# Minibinder design against a Sinorhizobium GlxA family regulator

Target, a GlxA family transcriptional regulator (possibly a single domain): MFLKRPGGQTQFSTLLAGQIAQKTPIRAAQDFVPDNLAADLTVAALAKRVGMSERNFSRQFKQEVGMTPADYVESMRLEAGRRLSEDTSIPLKKIAIDIGFSDDVAFRRSFARRFGTSPAAYRRSFGS

Starting binder: SVNEELRRFLEEKGRELDEFMEEVRRRRGLPEDLRRFLEIAYRFLRDRARRYREYARTGFLLEGMFEHFRDYYNSVAAVMREEYRRALQ

The site was largely helical. The binder's second and third helices lay along target Phe12, Leu16 and Ile20 and reached the charged Arg27, Asp31 and Glu64, while their connecting loop covered target Met76. Every structure and outcome here was computed, and none was measured.

## 1. L34N, F37M, V79F

Binder Leu34 grazed target Ser13, Phe37 rested on target Ser13, Leu16 and Ala17, and Val79 met target Phe2 and Leu16. The mutant was predicted to lose much of its affinity. No reliable complex emerged, leaving no contacts to explain the loss.

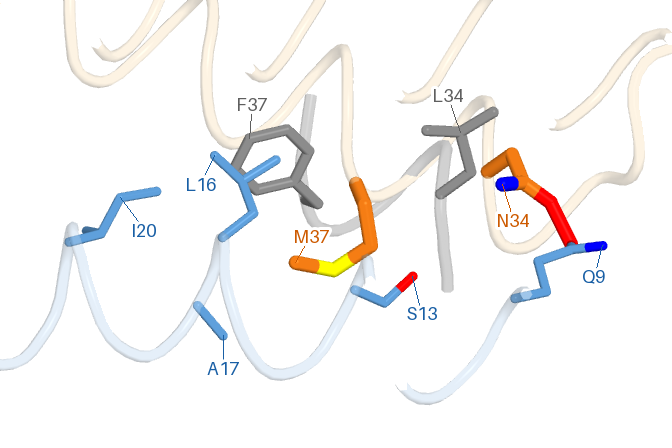
F37M and L34N near target Ser13, Leu16 and Ala17, with old side chains gray, new ones orange and target residues blue. Each close-up shows one of several predicted models, with close polar atoms joined by dashes; only those that persist from model to model count as bonds in the text.

## 2. R51Q, F60V, R86I

Binder Arg51 paired with target Asp31 and Asp35, Phe60 covered target Pro34, Met76, Ala80 and Arg83, and Arg86 lay against target Arg5. These replacements made for a worse predicted binder. Gln51 traded its salt bridges for a hydrogen bond to the target's Arg27 backbone, Val60 reached only Met76, and Ile86 made little contact. Lost charge pairing and thinner packing may both have contributed.

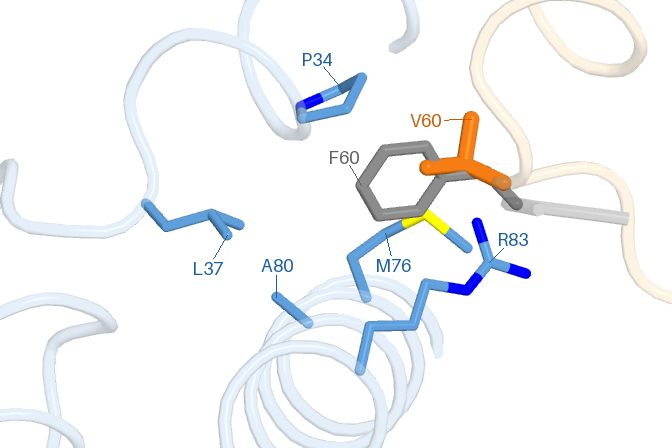
F60V beside target Pro34, Met76, Ala80 and Arg83.

## 3. F37L, F44I, M65F

Binder Phe37 sat on the target's Leu16 patch, Phe44 on target Ile20, Lys23 and Arg27, and Met65 on target Met76. With these replacements, the modelled complex weakened sharply and had no dependable arrangement. Removing two rings while adding one elsewhere may have spoiled the fit.

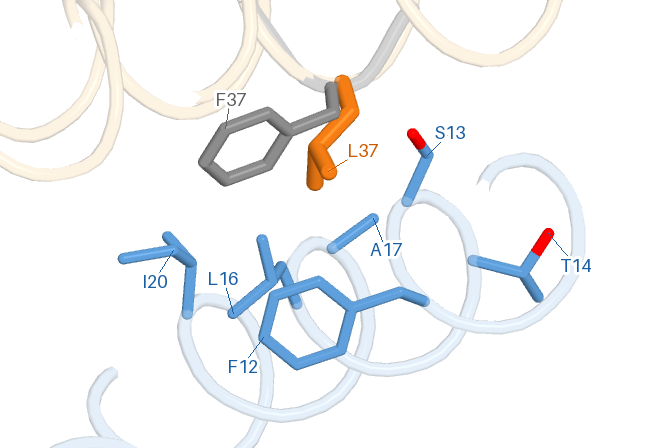
F37L near target Ser13, Leu16 and Ala17, with the mutant laid onto the earlier design's pose.

## 4. R48F, E83L, R86K

Binder Arg48 bonded to target Gln30 and Asp31 but crowded the like-charged Arg27. Binder Glu83 paired with target Arg5, which Arg86 also touched. Predicted affinity fell steeply, and the binder's placement became uncertain. Hydrophobic side chains at 48 and 83 could not have kept the polar bonds, a possible cause.

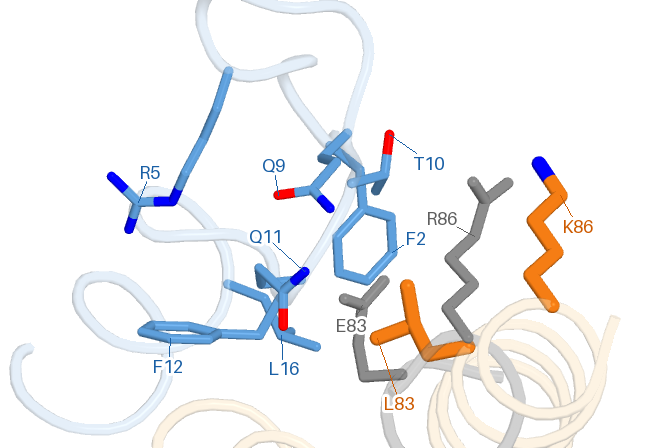
E83L and R86K near target Arg5, Phe12 and Leu16.

## 5. L34A, F37S, H68F, A87L

Binder Leu34 and Phe37 lay by target Ser13, His68 hydrogen-bonded to the backbone of target Gln63 and Glu64, and Ala87 had no lasting contact. The result was a much worse predicted binder with no trustworthy position. Serine offers little hydrophobic surface and phenylalanine cannot make histidine's hydrogen bonds, so either might have mattered.

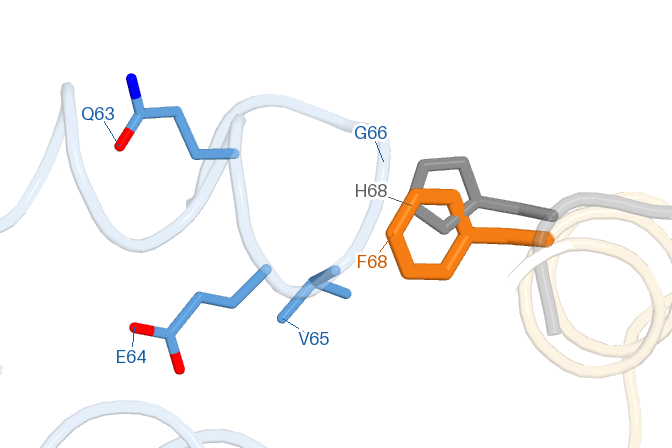
H68F beside target Gln63, Glu64, Val65 and Gly66.

## 6. F37L, I40L, F60H, L62F

Binder Phe37 and Ile40 covered target Leu16 and Ile20 respectively. In the loop, Phe60 spanned target Pro34 to Arg83, and Leu62 touched target Ser75, Met76 and Glu79. The modelled complex strengthened, and this mutant became the working design.

The binder shifted, and Phe62 spread across target Met67, Tyr72, Ser75 and Met76, while the other three positions made fewer contacts. A broad ring on this largely hydrophobic patch was the likeliest gain, though it was not tested alone. Leu37, also present in mutant 3, was evidently tolerable here.

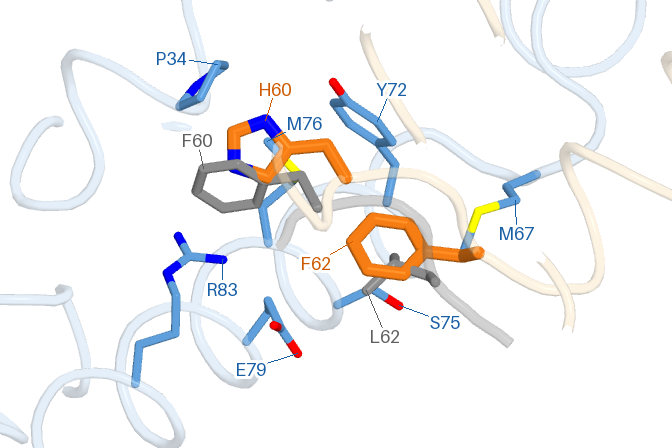
L62F and F60H around target Met67, Tyr72, Ser75 and Met76.

## 7. D33R, L40I, V79Y, R86Q

Binder Asp33 and Leu40 skimmed target Gln9 and Ile20, while Val79 met target Leu16 and Arg86 met target Phe12. The mutant was predicted to lose considerable affinity, and no convincing complex formed. As in mutant 1, position 79 carried a ring, which may have fitted poorly.

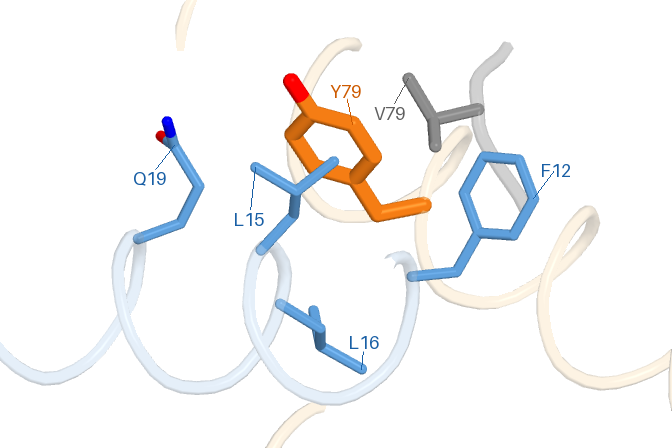
V79Y near target Phe12, Leu16 and Gln19.

## 8. L38Y, E83Q, Q89E

Binder Glu83 touched target Phe12 and hydrogen-bonded to target Ser13, whereas Leu38 and Gln89 made no persistent contact. These changes made for a far worse predicted binder that could not be placed reliably. Neutralizing Glu83 might have weakened its bonds, but indirect effects of the other replacements remained possible.

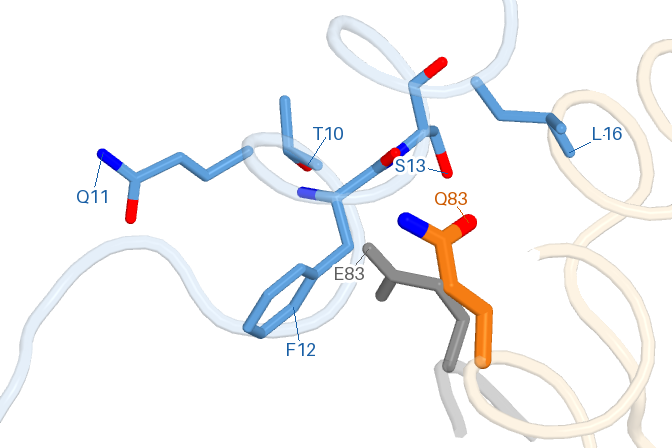
E83Q near target Phe12 and Ser13.

## 9. R48Q, T58K, Y72K

Binder Arg48 now paired with target Glu64, Thr58 brushed target Arg83, and Tyr72 packed and hydrogen-bonded at target Gln19. The modelled complex strengthened, and all three replacements entered the working design.

Gln48 hydrogen-bonded to target Arg27, Lys72 took over the salt bridge to target Glu64, and binder Asp47 gained one to Arg27. Lys58 only grazed target Asp35. The charges appeared better matched, with a neutral group beside the target's arginine and a positive one at its glutamate.

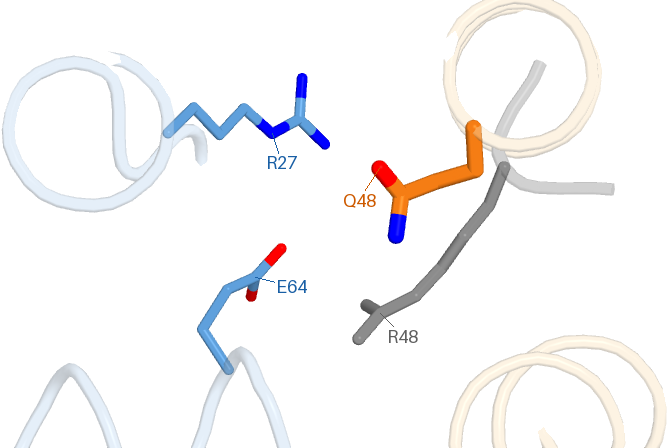
R48Q with target Arg27 and Glu64.

## 10. A41R, F62L, V76A

Binder Ala41 touched target Leu16 and Ile20, Phe62 covered the target's Met76 patch, and Val76 met target Gln19 and Ile20. The mutant was predicted to lose affinity. In a shifted complex, Arg41 scarcely reached Leu16, Leu62 lost target Glu79, and Ala76 lost its contacts. Reduced hydrophobic packing plausibly explained the decline.

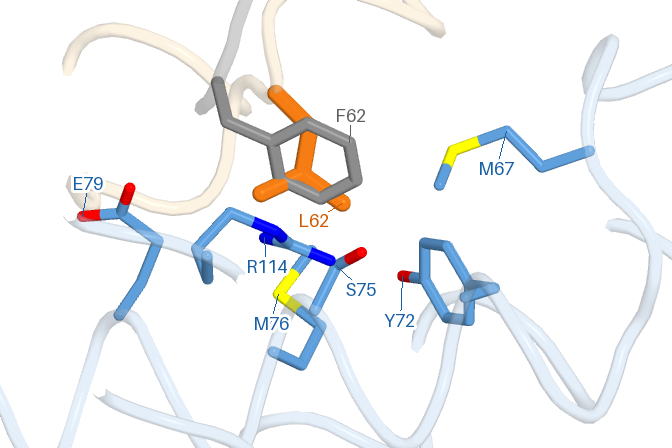
F62L against target Met67, Tyr72, Ser75, Met76 and Glu79.

## 11. R51Y, G64P, V79G

Binder Arg51 bonded to target Gln30 and Asp31 but sat close to the positive Arg27. Gly64 brushed target Met67, and Val79 rested on target Leu16. These replacements made for a far better predicted binder, which became the working design.

Tyr51 lay across target Arg27, Gln30 and Asp31 and hydrogen-bonded to the latter two, probably preserving polar bonding without charge repulsion. Pro64 and Gly79 made only light contact, although proline may have stiffened the helix start. The binder also moved, bringing Leu40 onto target Leu16 and Ile20.

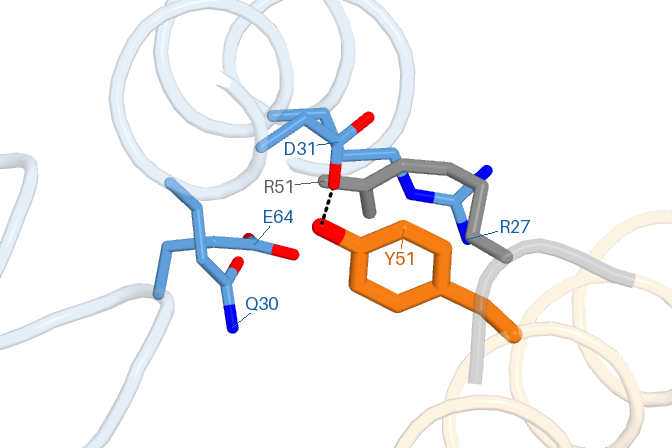
R51Y beside target Arg27, Gln30 and Asp31.

## 12. Y51R, Y55F, F62T

Binder Tyr51 and Tyr55 both bonded to target Gln30 and Asp31, with Tyr55 also reaching target Tyr72 and Met76. Phe62 lay on that same methionine. The modelled complex weakened greatly. Arg51 regained its salt bridge but also its proximity to target Arg27, Phe55 made no hydrogen bonds, and Thr62 hardly reached the surface. Each was a plausible liability.

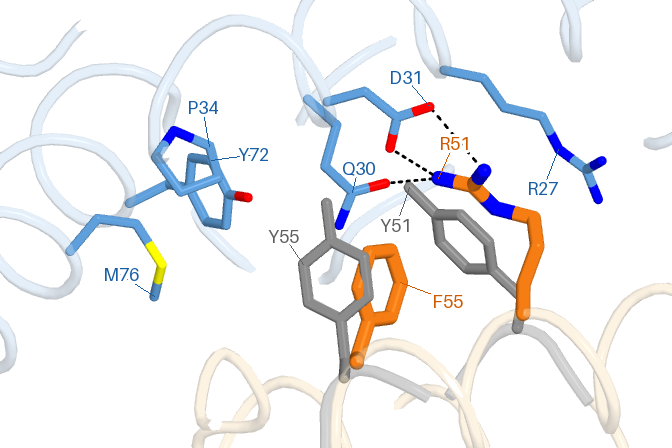
Y51R and Y55F near target Arg27, Gln30, Asp31 and Tyr72.

## 13. Q48R, H60Q, F62N

Binder Gln48 bonded to target Arg27, His60 touched target Pro34 and Met76, and Phe62 covered the adjoining patch. A large loss of affinity was predicted. The binder moved, and Gln60 kept the histidine's contacts, but Asn62 made only glancing ones. Arg48 paired with target Glu64 while approaching Arg27. Lost packing and renewed repulsion were the likely costs.

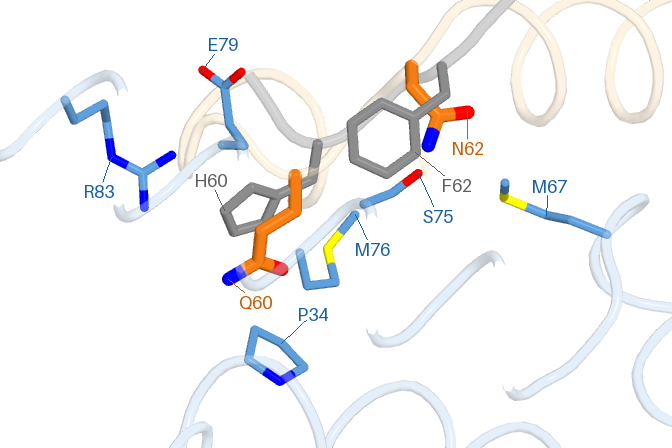
F62N and H60Q near target Pro34, Met67, Ser75 and Met76.

## 14. Y51R, H60F, K72I, G79E

Binder Tyr51 spanned target Arg27 to Asp31, His60 touched target Pro34 and Met76, Lys72 paired with target Glu64, and Gly79 skimmed target Phe12. The mutant was a much worse predicted binder. In the shifted complex, Phe60 packed more widely and Glu79 met Phe12. Those gains apparently could not offset Arg51 returning beside Arg27 and Ile72 losing the salt bridge.

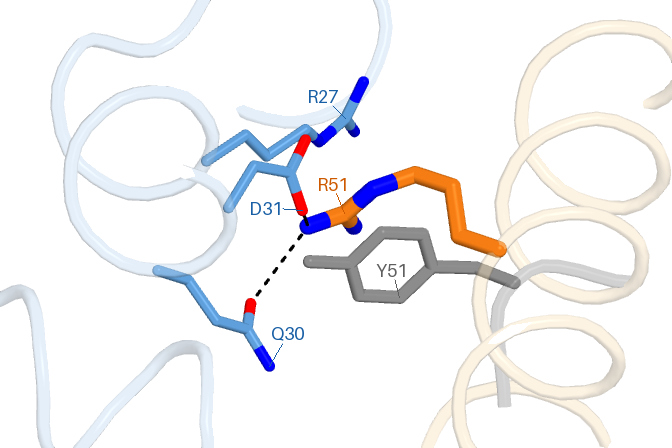
Y51R beside target Arg27, Gln30 and Asp31.

## 15. H60E, H68S, G79M

Binder His60 lay on target Pro34 and Met76, His68 bonded to the target's Gln63 backbone, and Gly79 was near target Phe12. The modelled complex stayed about as strong, and the working design was retained. Glu60 paired with target Arg83, Ser68 bonded to the target's Glu64 backbone, and Met79 packed against target Leu16 and Gln19. These contacts may have balanced packing lost at binder positions 40 and 68.

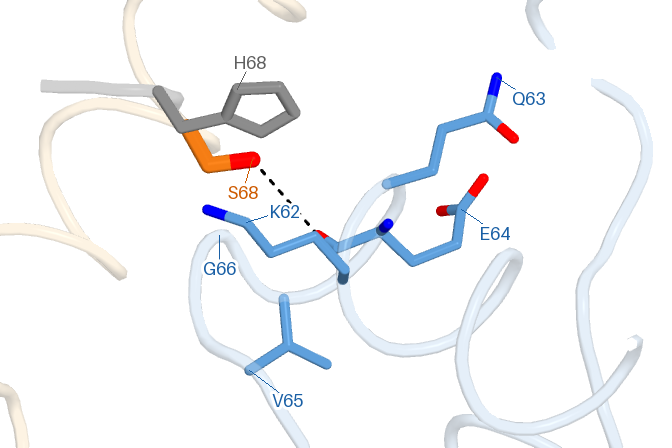
H68S beside target Gln63, Glu64, Val65 and Gly66.

## 16. F62Y, H68Y, G79E

Binder Phe62 covered target Met67, Ser75, Met76 and Glu79, His68 lay along target Gln63 to Gly66, and Gly79 skirted target Phe12. Predicted affinity dropped sharply, with no credible complex. As in mutant 5, a larger ring at 68 may have crowded the target backbone, though the other replacements could also have been responsible.

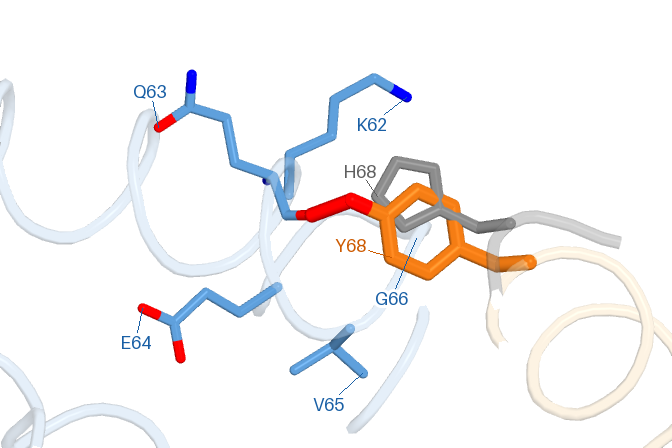
H68Y beside target Gln63, Glu64, Val65 and Gly66.

## 17. G59Q, H68Q, K72D

The backbone of binder Gly59 bonded to target Arg83, His68 bonded to the target's Gln63 backbone, and Lys72 paired with target Glu64. The replacements made for a far worse predicted binder. Both glutamines packed against the target, but all three bonds disappeared, as did the salt bridges of binder Asp47. Reversing the charge near Glu64 was a likely contributor.

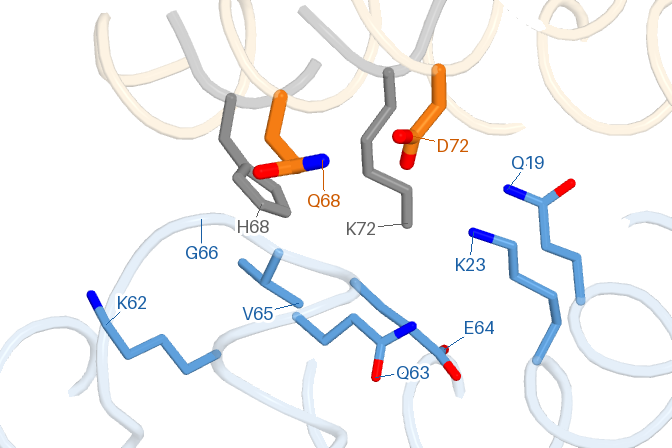
H68Q and K72D near target Gln19, Gln63, Glu64 and Val65.

## 18. D47L, Y55F, E83D

Binder Asp47 paired with target Lys23 and Arg27, Tyr55 bonded to target Gln30, Asp31 and Tyr72, and Glu83 touched target Phe12. The modelled complex weakened markedly and shifted. Leu47 lost contact, Phe55 merely rested on Gln30, and Asp83 scarcely reached Phe12. Removing the carboxylate at 47 and the hydroxyl at 55 probably dismantled much of the central polar network.

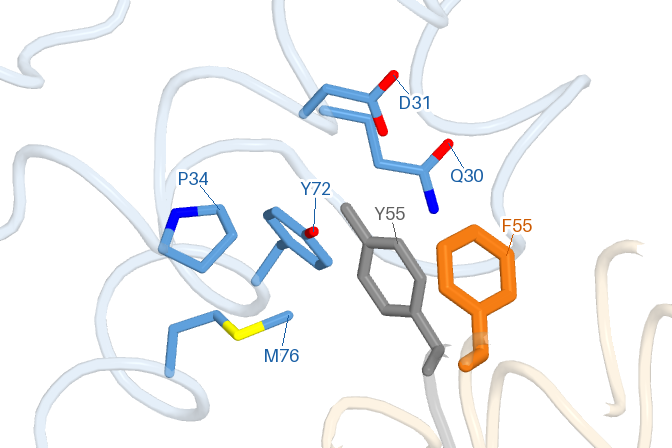
Y55F near target Gln30, Asp31, Tyr72 and Met76.

## What the predictions favor

Mutant 11 was the best design overall, with a confidently modelled interface and far better predicted binding than the start. It carried F37L, I40L, R48Q, R51Y, T58K, F60H, L62F, G64P, Y72K and V79G.

Final binder: SVNEELRRFLEEKGRELDEFMEEVRRRRGLPEDLRRLLELAYRFLRDQARYYREYARKGHLFEPMFEHFRDKYNSVAAGMREEYRRALQ

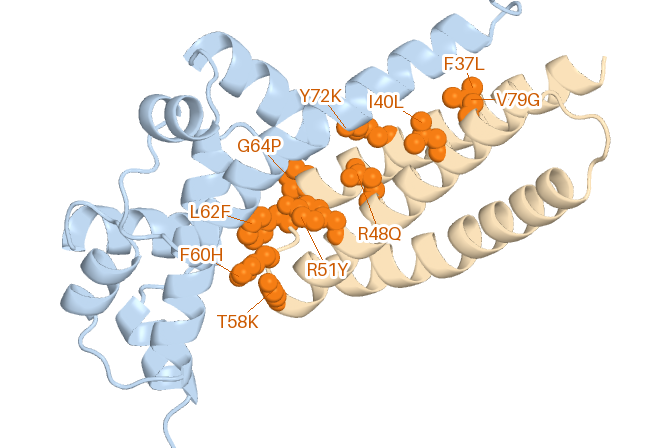
The whole final complex, with the target pale blue, the binder pale orange and side chains that differ from the start as orange spheres.

Since replacements always came in groups, individual preferences remained inferences. The predictions favored hydrophobic cover at both ends of the site. Binder Leu37, Leu40, Ala41 and Phe44 lay along target Phe12, Leu16 and Ile20, while binder Phe62 covered target Met67 and Met76.

Between these patches, they favored matched polar groups: binder Asp47 for target Lys23 and Arg27, neutral Gln48 beside Arg27, and Lys72 for target Glu64. Tyrosines at binder positions 51 and 55 supplied both packing and hydrogen bonds to target Gln30 and Asp31. Binder position 68 accepted histidine or serine against the target backbone, while 60 and 79 allowed some variety.

The predictions argued against arginine at binder positions 48 and 51, losing the hydroxyl at 55, small polar residues at 62, and phenylalanine or tyrosine at 68 and 79. Every mutant that replaced binder Glu83 also fared much worse, although its final contacts did not explain why.